# Mutating an antibody Fv against a Lactobacillaceae HTH protein

The target is a helix-turn-helix (HTH) domain-containing protein from Lactobacillaceae, possibly just one domain of it.

Target sequence: MKNRSTQEKVLLELLTNLDTWVSGDYLARKFQVSRETIWKAINNLKNKRDYPIASRKKRGYMLHTAPY

Starting Fv: VH: QVQLVQSGAEVKKPGSSVKVSCKASGGTFRVYLDGWVRQAPGQGLEWVGSVIPVIDITNYARKFQGRVTITADKSSNIAYMELTSLRFEDTAVYYCARMKIPNKGNGGDGERFGLDVWGQGTTVTVSS VL: QSALTQPPSASGSPGQSVTISCTGTYNDVVDLDYISWYQQHAGKVPKLMIFEVSKRPSGVPDRFSGSKSGNTASLTVSGLQAEDEADYYCSSFNFMLLLMVFGGGTKLTVL

In silico complex, binder last:
């Protein structure tokens, strides 16, 4: 069974929680990686694939319908 | 059960454009992928592109990049594929199809399904 | 040429088993964990037979099975019946790229 990358795991979690803020700490704990790794995964999704992810200090990340 | 109904057959001249619609009816999931697949006469299936309508994210096969636009109208449950600068080799049946993307997961692992619902196909003939 | 390679044809007699291969090149676009198989009878729309390598949608008989070993996925049709005569396509979906690839197809003939 192939392990999914952190980036794919994050995307699926945000899709599960569409339009809801998900904290970086929660993601880091759930996937057993650093917050920096989560931040890099989010930035790749936003910048490489143009996923509509909002970032907000102390709230975390949200994949959202448009407009948000 | 979800059903996909596509717009009718089109006959087009080279250099023109075609826009095929695909209307979903019946039950739907909130998060899904609409895929577009074509099949030239006597040939195999070829992916054209996809959209995830709720977040308006698209990608296209490299050979269609710059000529294809795939969009979706969530309020009407209609997806569209527009192909411009038509060539003779674009003659094909164009299918829309849908894949459910489960929106819950454990550790980011959602189940993904293949294209389990297909439209009836739209024949596009490019002829001078 | 597709990044997924299938034999152009396969055949078997009623009651036998037939296996159709689908071999991927390792690259950024093919994800062998998300191989699907489609059946297409002449003049009909494709039908999903297998997804995620080995899972069957509701309504697909269990004589259709899928597996994977190394870089090759396989569709096995056991207890071959006349109505199994069709074209079979494997397909890979890459969720991170929203990218799909189809194999060239295999024409299955029931002798």
């Amino acid at each position: 069974m192939k392990n999914r990358s952190t980036q794919e795991k994050v995307l699926l979690e945000l899709l599960t929680n569409l339009d809801t803020w998900v904290s970086g700490d929660y993601l880091a704990r759930k996937f057993q990686v650093s917050r920096e790794t989560i931040w890099k995964a989010i930035n790749n999704l936003k910048n490489k694939r143009d996923y509509p992810i909002a970032s907000r200090k102390k709230r975390g990340y949200m994949l959202h319908t448009a407009p948000y | 059960q979800v059903q996909l109904v596509q717009s009718g057959a089109e006959v087009k001249k080279p250099g023109s454009s075609v826009k095929v619609s695909c209307k979903a009816s019946g039950g739907t999931f909130r998060v899904y992928l609409d895929g577009w697949v074509r099949q030239a006469p006597g040939q195999g299936l070829e992916w054209v592109g996809s959209v995830i309508p709720v977040i308006d994210i698209t990608n296209y096969a490299r050979k269609f990049q710059g000529r294809v636009t795939i969009t979706a109208d969530k309020s009407s449950n209609i997806a569209y594929m527009e192909l411009t600068s038509l060539r003779f080799e674009d003659t094909a049946v164009y299918y829309c199809a849908r894949m459910k993307i489960p929106n819950k997961g454990n550790g980011g692992d959602g189940e993904r399904f293949g294209l389990d619902v297909w439209g009836q196909g739209t024949t596009v003939t490019v002829s001078s | 040429q597709s990044a997924l390679t299938q034999p152009p044809s396969a055949s078997g007699s009623p009651g036998q088993s037939v296996t159709i291969s689908c071999t991927g090149t390792y690259n950024d676009v093919v994800d062998l964990d998300y191989i699907s198989w489609y059946q297409q009878h002449a003049g009909k729309v494709p039908k999903l037979m297998i997804f995620e390598v080995s899972k069957r949608p509701s309504g697909v008989p269990d004589r259709f099975s899928g597996s994977k070993s190394g870089n090759t996925a396989s569709l096995t049709v056991s207890g071959l019946q006349a109505e199994d005569e069709a074209d079979y396509y494997c397909s890979s979906f890459n969720f991170m790229l929203l990218l799909m690839v189809f194999g060239g197809g295999t024409k299955l003939t029931v002798l």

The site centres on a helical face bearing Leu11, Leu12 and Leu15, with Arg4, Glu8, Leu18, Tyr51, Pro52 and Leu63 around it. Binder residues are marked HC (heavy chain) or LC (light chain) and numbered sequentially along each chain; unmarked residues are the target's. All structures and outcomes here are computed, with no affinity measured.

## HC Arg112 to Tyr

HC Arg112, in CDR-H3, has no steady target contact. Is the tyrosine mutant a weaker or stronger partner?

Stronger, the prediction says, and it becomes the running best. The tyrosine packs against Arg4 and Leu12 and hydrogen-bonds to Glu8. Its ring and hydroxyl seem suited to a spot where nonpolar and charged groups meet.

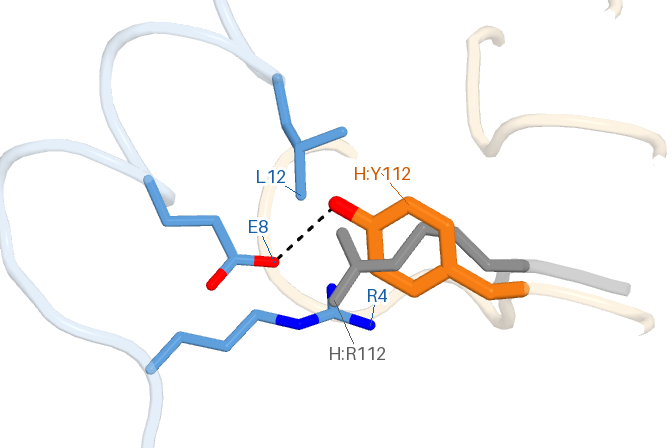
HC Arg112 to Tyr, with the old side chain gray, the new one orange, and target Arg4, Glu8 and Leu12 blue. Each close-up shows one of several predicted models, with close polar atoms joined by dashes; the text goes by what most predictions agree on, which may be fewer bonds.

## HC Arg30 to Ile, HC Met99 to Gln, HC Gly110 to Pro

HC Arg30, in CDR-H1, forms a salt bridge with Asp19. In CDR-H3, HC Met99 has no steady contact and the HC Gly110 backbone hydrogen-bonds to Arg4. How does this mutant stack up against the running best?

Far behind in predicted binding, with no reliable pose. Isoleucine cannot form the salt bridge and proline restricts the backbone, but either explanation is conjecture.

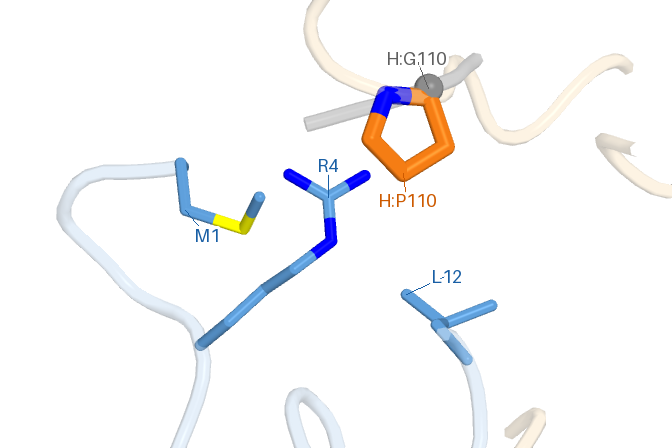
HC Gly110 to Pro, with target Met1, Arg4 and Leu12.

## HC Lys104 to Gln, HC Gly107 to Ile, LC Met96 to Asn

In CDR-H3, HC Lys104 grazes Thr16 and HC Gly107 grazes Glu13. LC Met96, in CDR-L3, packs against Gln7, Glu8, Leu11 and Leu45. Are these mutations predicted to strengthen or weaken binding?

To weaken it. HC Gln104 brushes Glu13 and Thr16, and HC Ile107 finds no steady partner. LC Asn96 keeps a backbone bond to Arg49 but packs only against Gln7, so a short polar group may fill methionine's place poorly.

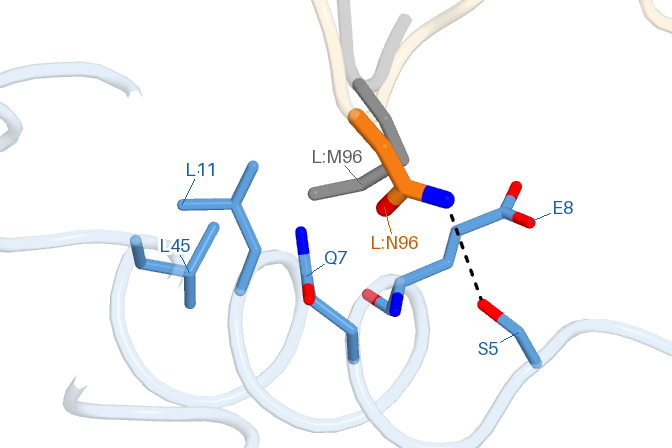
LC Met96 to Asn, with target Gln7, Glu8, Leu11 and Leu45.

## HC Val54 to Lys, HC Pro102 to Val, HC Glu111 to Ser

HC Val54, in CDR-H2, rests on Leu18. In CDR-H3, HC Pro102 lies against Leu12 and HC Glu111 skims Arg4. Does this mutant enhance binding?

Yes, in the prediction, and all three mutations carry forward. HC Lys54 keeps the Leu18 packing and adds a backbone-to-backbone hydrogen bond with Ala66, while HC Val102 and HC Ser111 make only light contact. HC Arg30 now bonds to the Leu18 backbone, HC Ile52 packs against Leu15 and HC Asn103 against Thr16, though LC Tyr34 loses a bond to Glu8. The gain may come from several loops settling together.

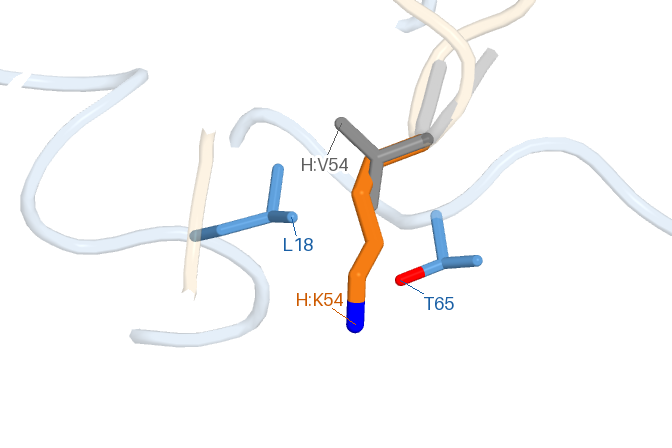
HC Val54 to Lys, with target Leu18 and Thr65.

## HC Val31 to Thr, LC Tyr34 to Phe, LC Phe95 to Trp

HC Val31, in CDR-H1, packs against Leu15 and Leu18, and LC Tyr34, in CDR-L1, brushes Arg4. LC Phe95, in CDR-L3, covers Glu8, Leu11, Leu12 and Leu15. Do these mutations bring stronger binding?

No, predicted binding weakens. HC Thr31 trades its packing for a bond to the Leu15 backbone, and LC Phe34 meets Leu12. LC Trp95 gains a backbone bond to Tyr51 but leaves Glu8 and Leu11, and HC Tyr112 loses its Glu8 bond. The larger ring may fit the helix less well.

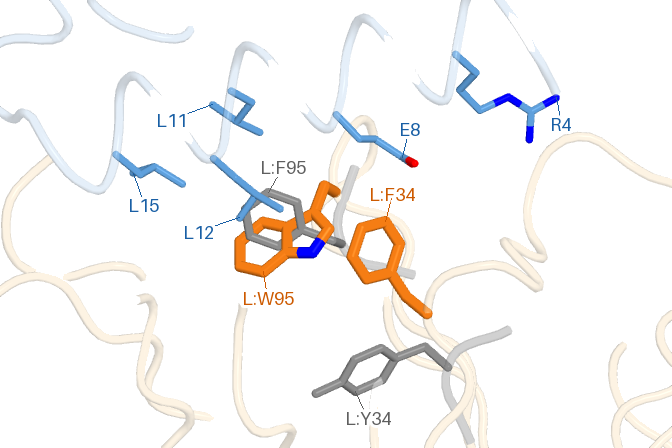
LC Phe95 to Trp and LC Tyr34 to Phe, with target Arg4, Glu8, Leu11, Leu12 and Leu15.

## HC Ile55 to Val, HC Gly110 to Ser, LC Asn94 to Asp

HC Ile55, in CDR-H2, sits against Tyr51, Pro52 and Leu63. HC Gly110 lightly touches Arg4, Leu12 and Thr16, and LC Asn94, in CDR-L3, has no steady contact. Is this mutant a weaker or stronger partner?

Stronger, as modelled, making it the running best. HC Val55 keeps the isoleucine's partners and adds Leu15, and HC Ile57 gains Asp50, though HC Arg30 lets go of Leu18 and HC Tyr112 of Arg4. HC Ser110 only grazes Leu12, and LC Asp94 stays clear. The smaller valine may seat CDR-H2 more snugly, but its share is not isolated.

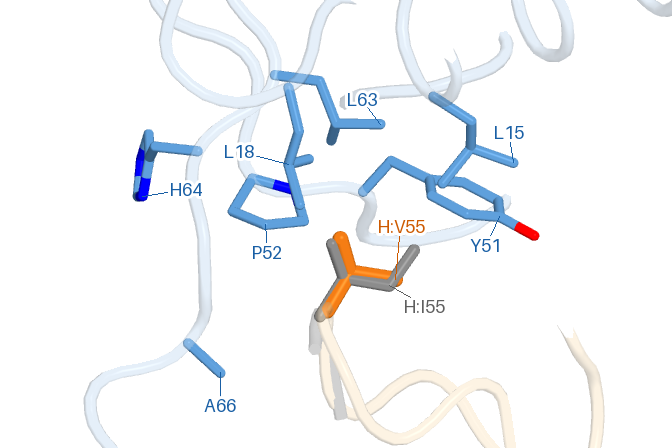
HC Ile55 to Val, with target Leu15, Tyr51, Pro52 and Leu63.

## HC Ser111 to Gly, LC Phe95 to Leu

HC Ser111 skims Arg4, and LC Phe95 spans Glu8, Leu11, Leu12 and Leu15. How does this pair stack up against the running best?

Behind it in computed binding. HC Gly111 brushes Leu12, and LC Leu95 misses Leu15, although LC Met96 gains Leu45. Since neither tryptophan nor leucine keeps all its partners, phenylalanine may have the right shape here.

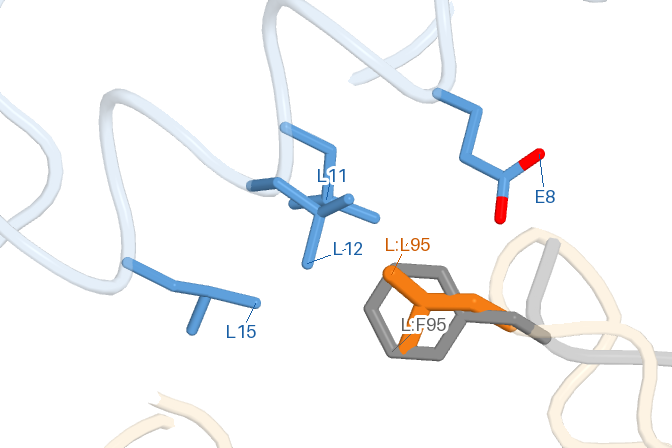
LC Phe95 to Leu, with target Glu8, Leu11, Leu12 and Leu15.

## HC Ile52 to Val, HC Lys54 to Tyr, LC Asp31 to Glu

HC Ile52, in CDR-H2, grazes Leu15 and Tyr51, HC Lys54 holds Leu18 and Ala66, and LC Asp31, in CDR-L1, brushes Lys2. Is this mutant predicted to strengthen or weaken binding?

To weaken it greatly, and the pose changes. HC Tyr54 lies against Leu15 and Leu63 and bonds to the His64 backbone, HC Val52 just reaches Leu15, and LC Glu31 has no steady contact. The ring may not fit where lysine does.

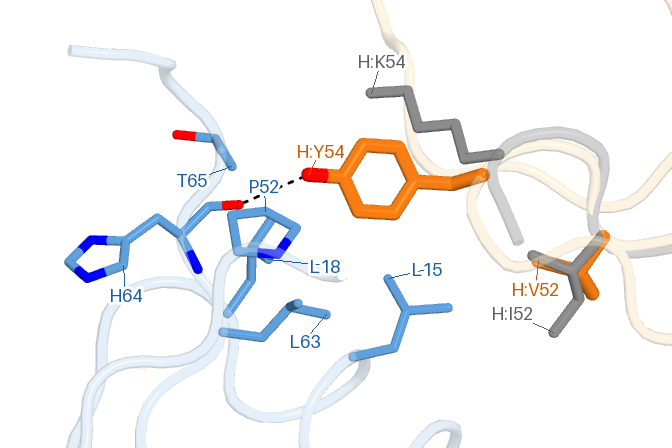
HC Lys54 to Tyr and HC Ile52 to Val, with target Leu15, Leu18, Leu63 and His64, and the old binder laid onto the mutant's pose.

## HC Arg30 to Trp, HC Ser111 to Arg, LC Glu52 to Gly

HC Arg30 here bonds to the Thr16 backbone. HC Ser111 skims Arg4, which forms a salt bridge with LC Glu52 of CDR-L2. Do these mutations enhance binding?

No, they sharply reduce predicted binding. The pose shifts, HC Trp30 and LC Gly52 have no steady contact, and HC Arg111 merely brushes Thr16. Packing against Lys2, Arg4 and Tyr68 goes too. Removing polar anchors from both chains may unsettle the complex.

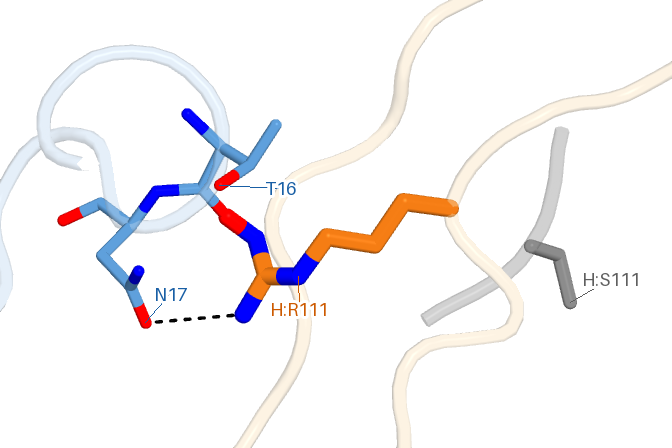
HC Ser111 to Arg, with target Thr16 and Asn17, and the old binder laid onto the mutant's pose.

## HC Lys54 to Tyr, HC Ile57 to Leu, LC Leu98 to Asn

HC Lys54 holds Leu18 and Ala66, nearby HC Ile57 packs against Asp50 and Tyr51, and LC Leu98, in CDR-L3, grazes Tyr51. Does stronger binding result?

No, predicted binding falls steeply and no dependable pose emerges. The recurring tyrosine is a suspect, though it is never tested alone.

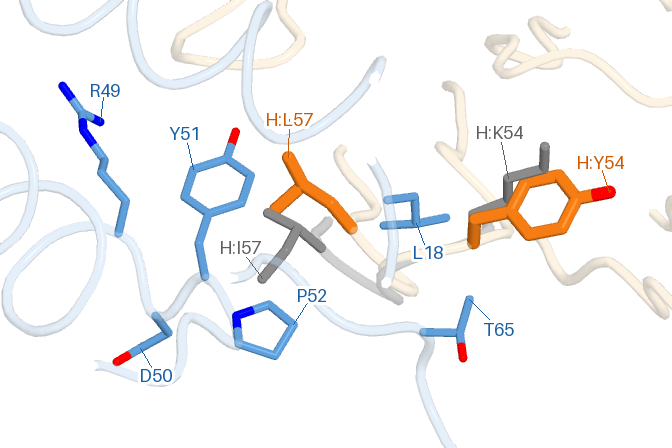
HC Lys54 to Tyr and HC Ile57 to Leu, with target Leu18, Asp50, Tyr51 and Pro52.

## HC Ile52 to Ser, HC Gly105 to Arg, HC Ser110 to Gly

All three touch lightly: HC Ile52 at Leu15 and Tyr51, HC Gly105 (CDR-H3) at Lys30, and HC Ser110 at Leu12. Is this mutant a weaker or stronger partner?

Much weaker, by prediction, and its placement is uncertain. Arginine near Lys30 could be repelled, or serine could undermine CDR-H2, but there are no contacts to settle it.

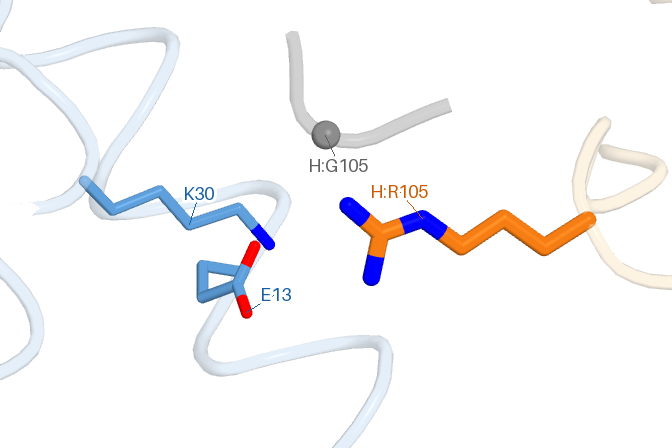
HC Gly105 to Arg, with target Glu13 and Lys30, and the mutant laid onto the earlier design's pose.

## LC Tyr34 to Asn, LC Leu97 to Gln

LC Tyr34 now packs against and hydrogen-bonds to Arg4, while LC Leu97, in CDR-L3, grazes Arg49. How does this mutant stack up against the running best?

Ahead in predicted binding, so both mutations stay. LC Asn34 has no steady contact, but LC Gln97 hydrogen-bonds to Arg49. An amide plausibly suits that charged neighbour better than leucine does, and the tyrosine's contacts appear dispensable.

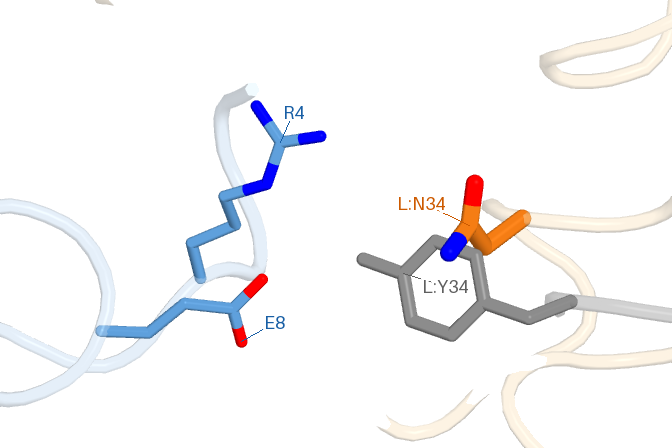
LC Tyr34 to Asn, with target Arg4 and Glu8.

## HC Val102 to Thr, HC Tyr112 to Asp

HC Val102 brushes Thr16, and HC Tyr112 bonds to Glu8 and packs against Leu12. Is this pair predicted to strengthen or weaken binding?

To weaken it. HC Thr102 touches Leu12 and Thr16 lightly, and HC Asp112 has no steady partner. HC Asn103 gains a bond to Glu13, but HC Ser110 loses Leu12 and Glu13, and HC Gly108 loses Lys30. Aspartate is probably too short, and unfavourably charged for Glu8.

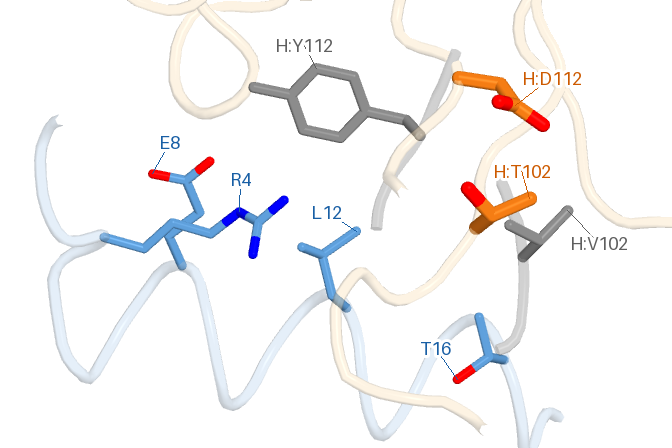
HC Tyr112 to Asp and HC Val102 to Thr, with target Arg4, Glu8, Leu12 and Thr16.

## HC Ile52 to Arg, HC Ile101 to Leu

HC Ile52 grazes Leu15 and Tyr51, and HC Ile101, in CDR-H3, rests on Leu15. Does this mutant enhance binding?

No, modelled binding drops sharply. Yet HC Arg52 packs against Leu15 and bonds to Tyr51, and HC Leu101 reaches Leu12, Leu15 and Thr16. HC Val55 loses Leu15 and HC Ser111 its bond to Arg4. Burying a charge may be costly, but the contacts alone do not explain so large a drop.

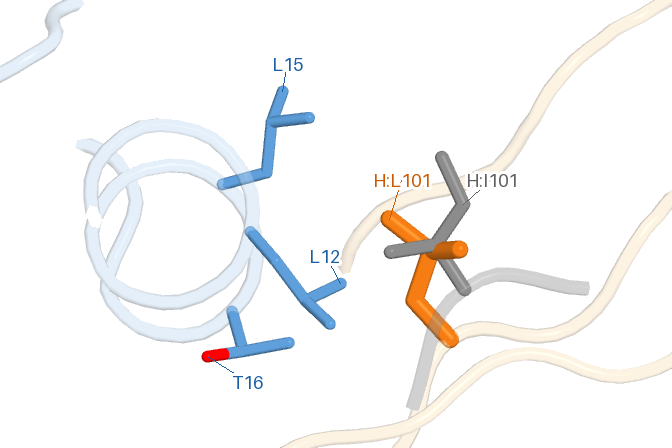
HC Ile101 to Leu, with target Leu12, Leu15 and Thr16.

## HC Lys54 to Leu

HC Lys54 packs against Leu18 and pairs its backbone with Ala66. Does leucine bring stronger binding?

No, predicted binding is far weaker, and this mutation alone is responsible. The pose changes, leaving HC Leu54 just grazing Leu15 and Tyr51. Lysine's slender chain and solvent-friendly tip may suit this spot better than valine, tyrosine or leucine.

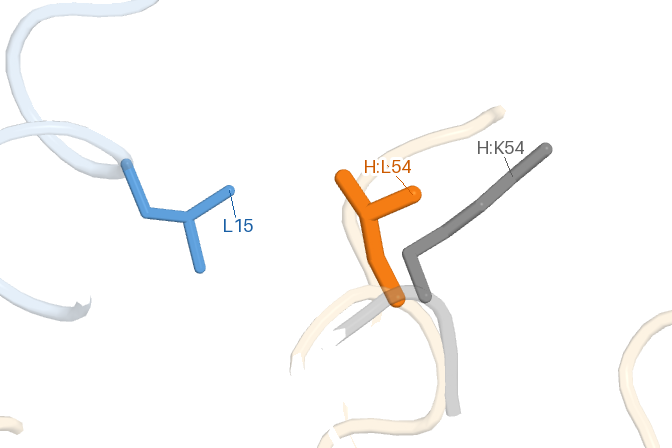
HC Lys54 to Leu, with target Leu15, and the old binder laid onto the mutant's pose.

## HC Ser110 to Thr, HC Ser111 to Ile, HC Tyr112 to Glu

HC Ser110 now packs against Leu12 and Thr16 and bonds to Glu13 and Thr16. HC Ser111 bonds to Arg4, and HC Tyr112 engages Glu8 and Leu12. Is this mutant a weaker or stronger partner?

Far weaker, the prediction says. HC Thr110 keeps Leu12 and gains a backbone bond to Arg4 but loses the serine's bonds, and HC Ile111 only skims Arg4. HC Glu112 forms a salt bridge with Arg4 yet sits close to Glu8. Repulsion and lost hydrogen bonds probably outweigh the gains.

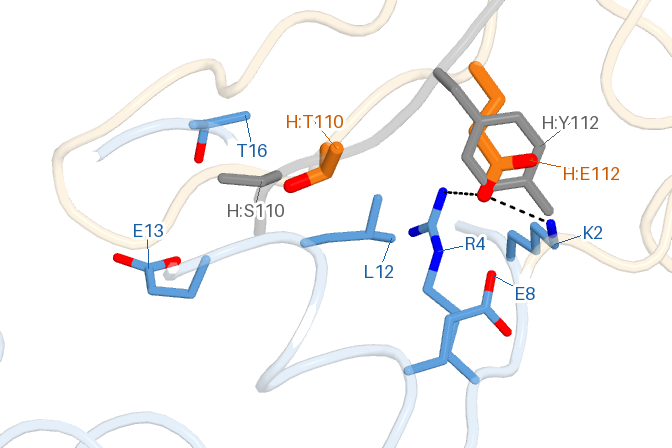
HC Ser110 to Thr and HC Tyr112 to Glu, with target Arg4, Glu8, Leu12, Glu13 and Thr16.

## Which design is best overall?

It is the mutant that adds LC Asn34 and LC Gln97 to HC Lys54, HC Val55, HC Val102, HC Ser110, HC Ser111, HC Tyr112 and LC Asp94. It is predicted to bind far better than the start, with a confidently modelled interface.

Final Fv: VH: QVQLVQSGAEVKKPGSSVKVSCKASGGTFRVYLDGWVRQAPGQGLEWVGSVIPKVDITNYARKFQGRVTITADKSSNIAYMELTSLRFEDTAVYYCARMKIVNKGNGGDSSYFGLDVWGQGTTVTVSS VL: QSALTQPPSASGSPGQSVTISCTGTYNDVVDLDNISWYQQHAGKVPKLMIFEVSKRPSGVPDRFSGSKSGNTASLTVSGLQAEDEADYYCSSFDFMQLLMVFGGGTKLTVL

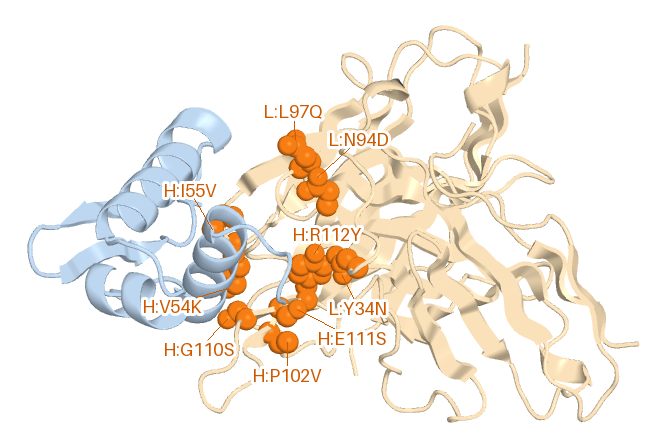
The final complex, with the target pale blue, the binder pale orange, and side chains that differ from the start as orange spheres.

## What does this target want from a binder?

The predictions favor close-fitting nonpolar cover for Leu11, Leu12 and Leu15, from LC Phe95, LC Met96, HC Val31 and HC Ile101, with HC Val55 and HC Ile57 against Tyr51. Around that core they favor hydrogen bonding: HC Tyr112 to Glu8, HC Ser110 to Glu13 and Thr16, HC Ser111 to Arg4, LC Gln97 to Arg49, and HC Arg30 to the Leu18 backbone. The clearest single-mutation evidence supports HC Tyr112 and HC Lys54, which packs against Leu18 and pairs with Ala66.

They disfavor leucine or tyrosine at HC 54, acids at HC 112, resizing LC Phe95, a short polar group at LC 96, and replacing HC Arg30 or HC Ile52. Apart from leucine at HC 54, these warnings come from combined mutations and are less certain.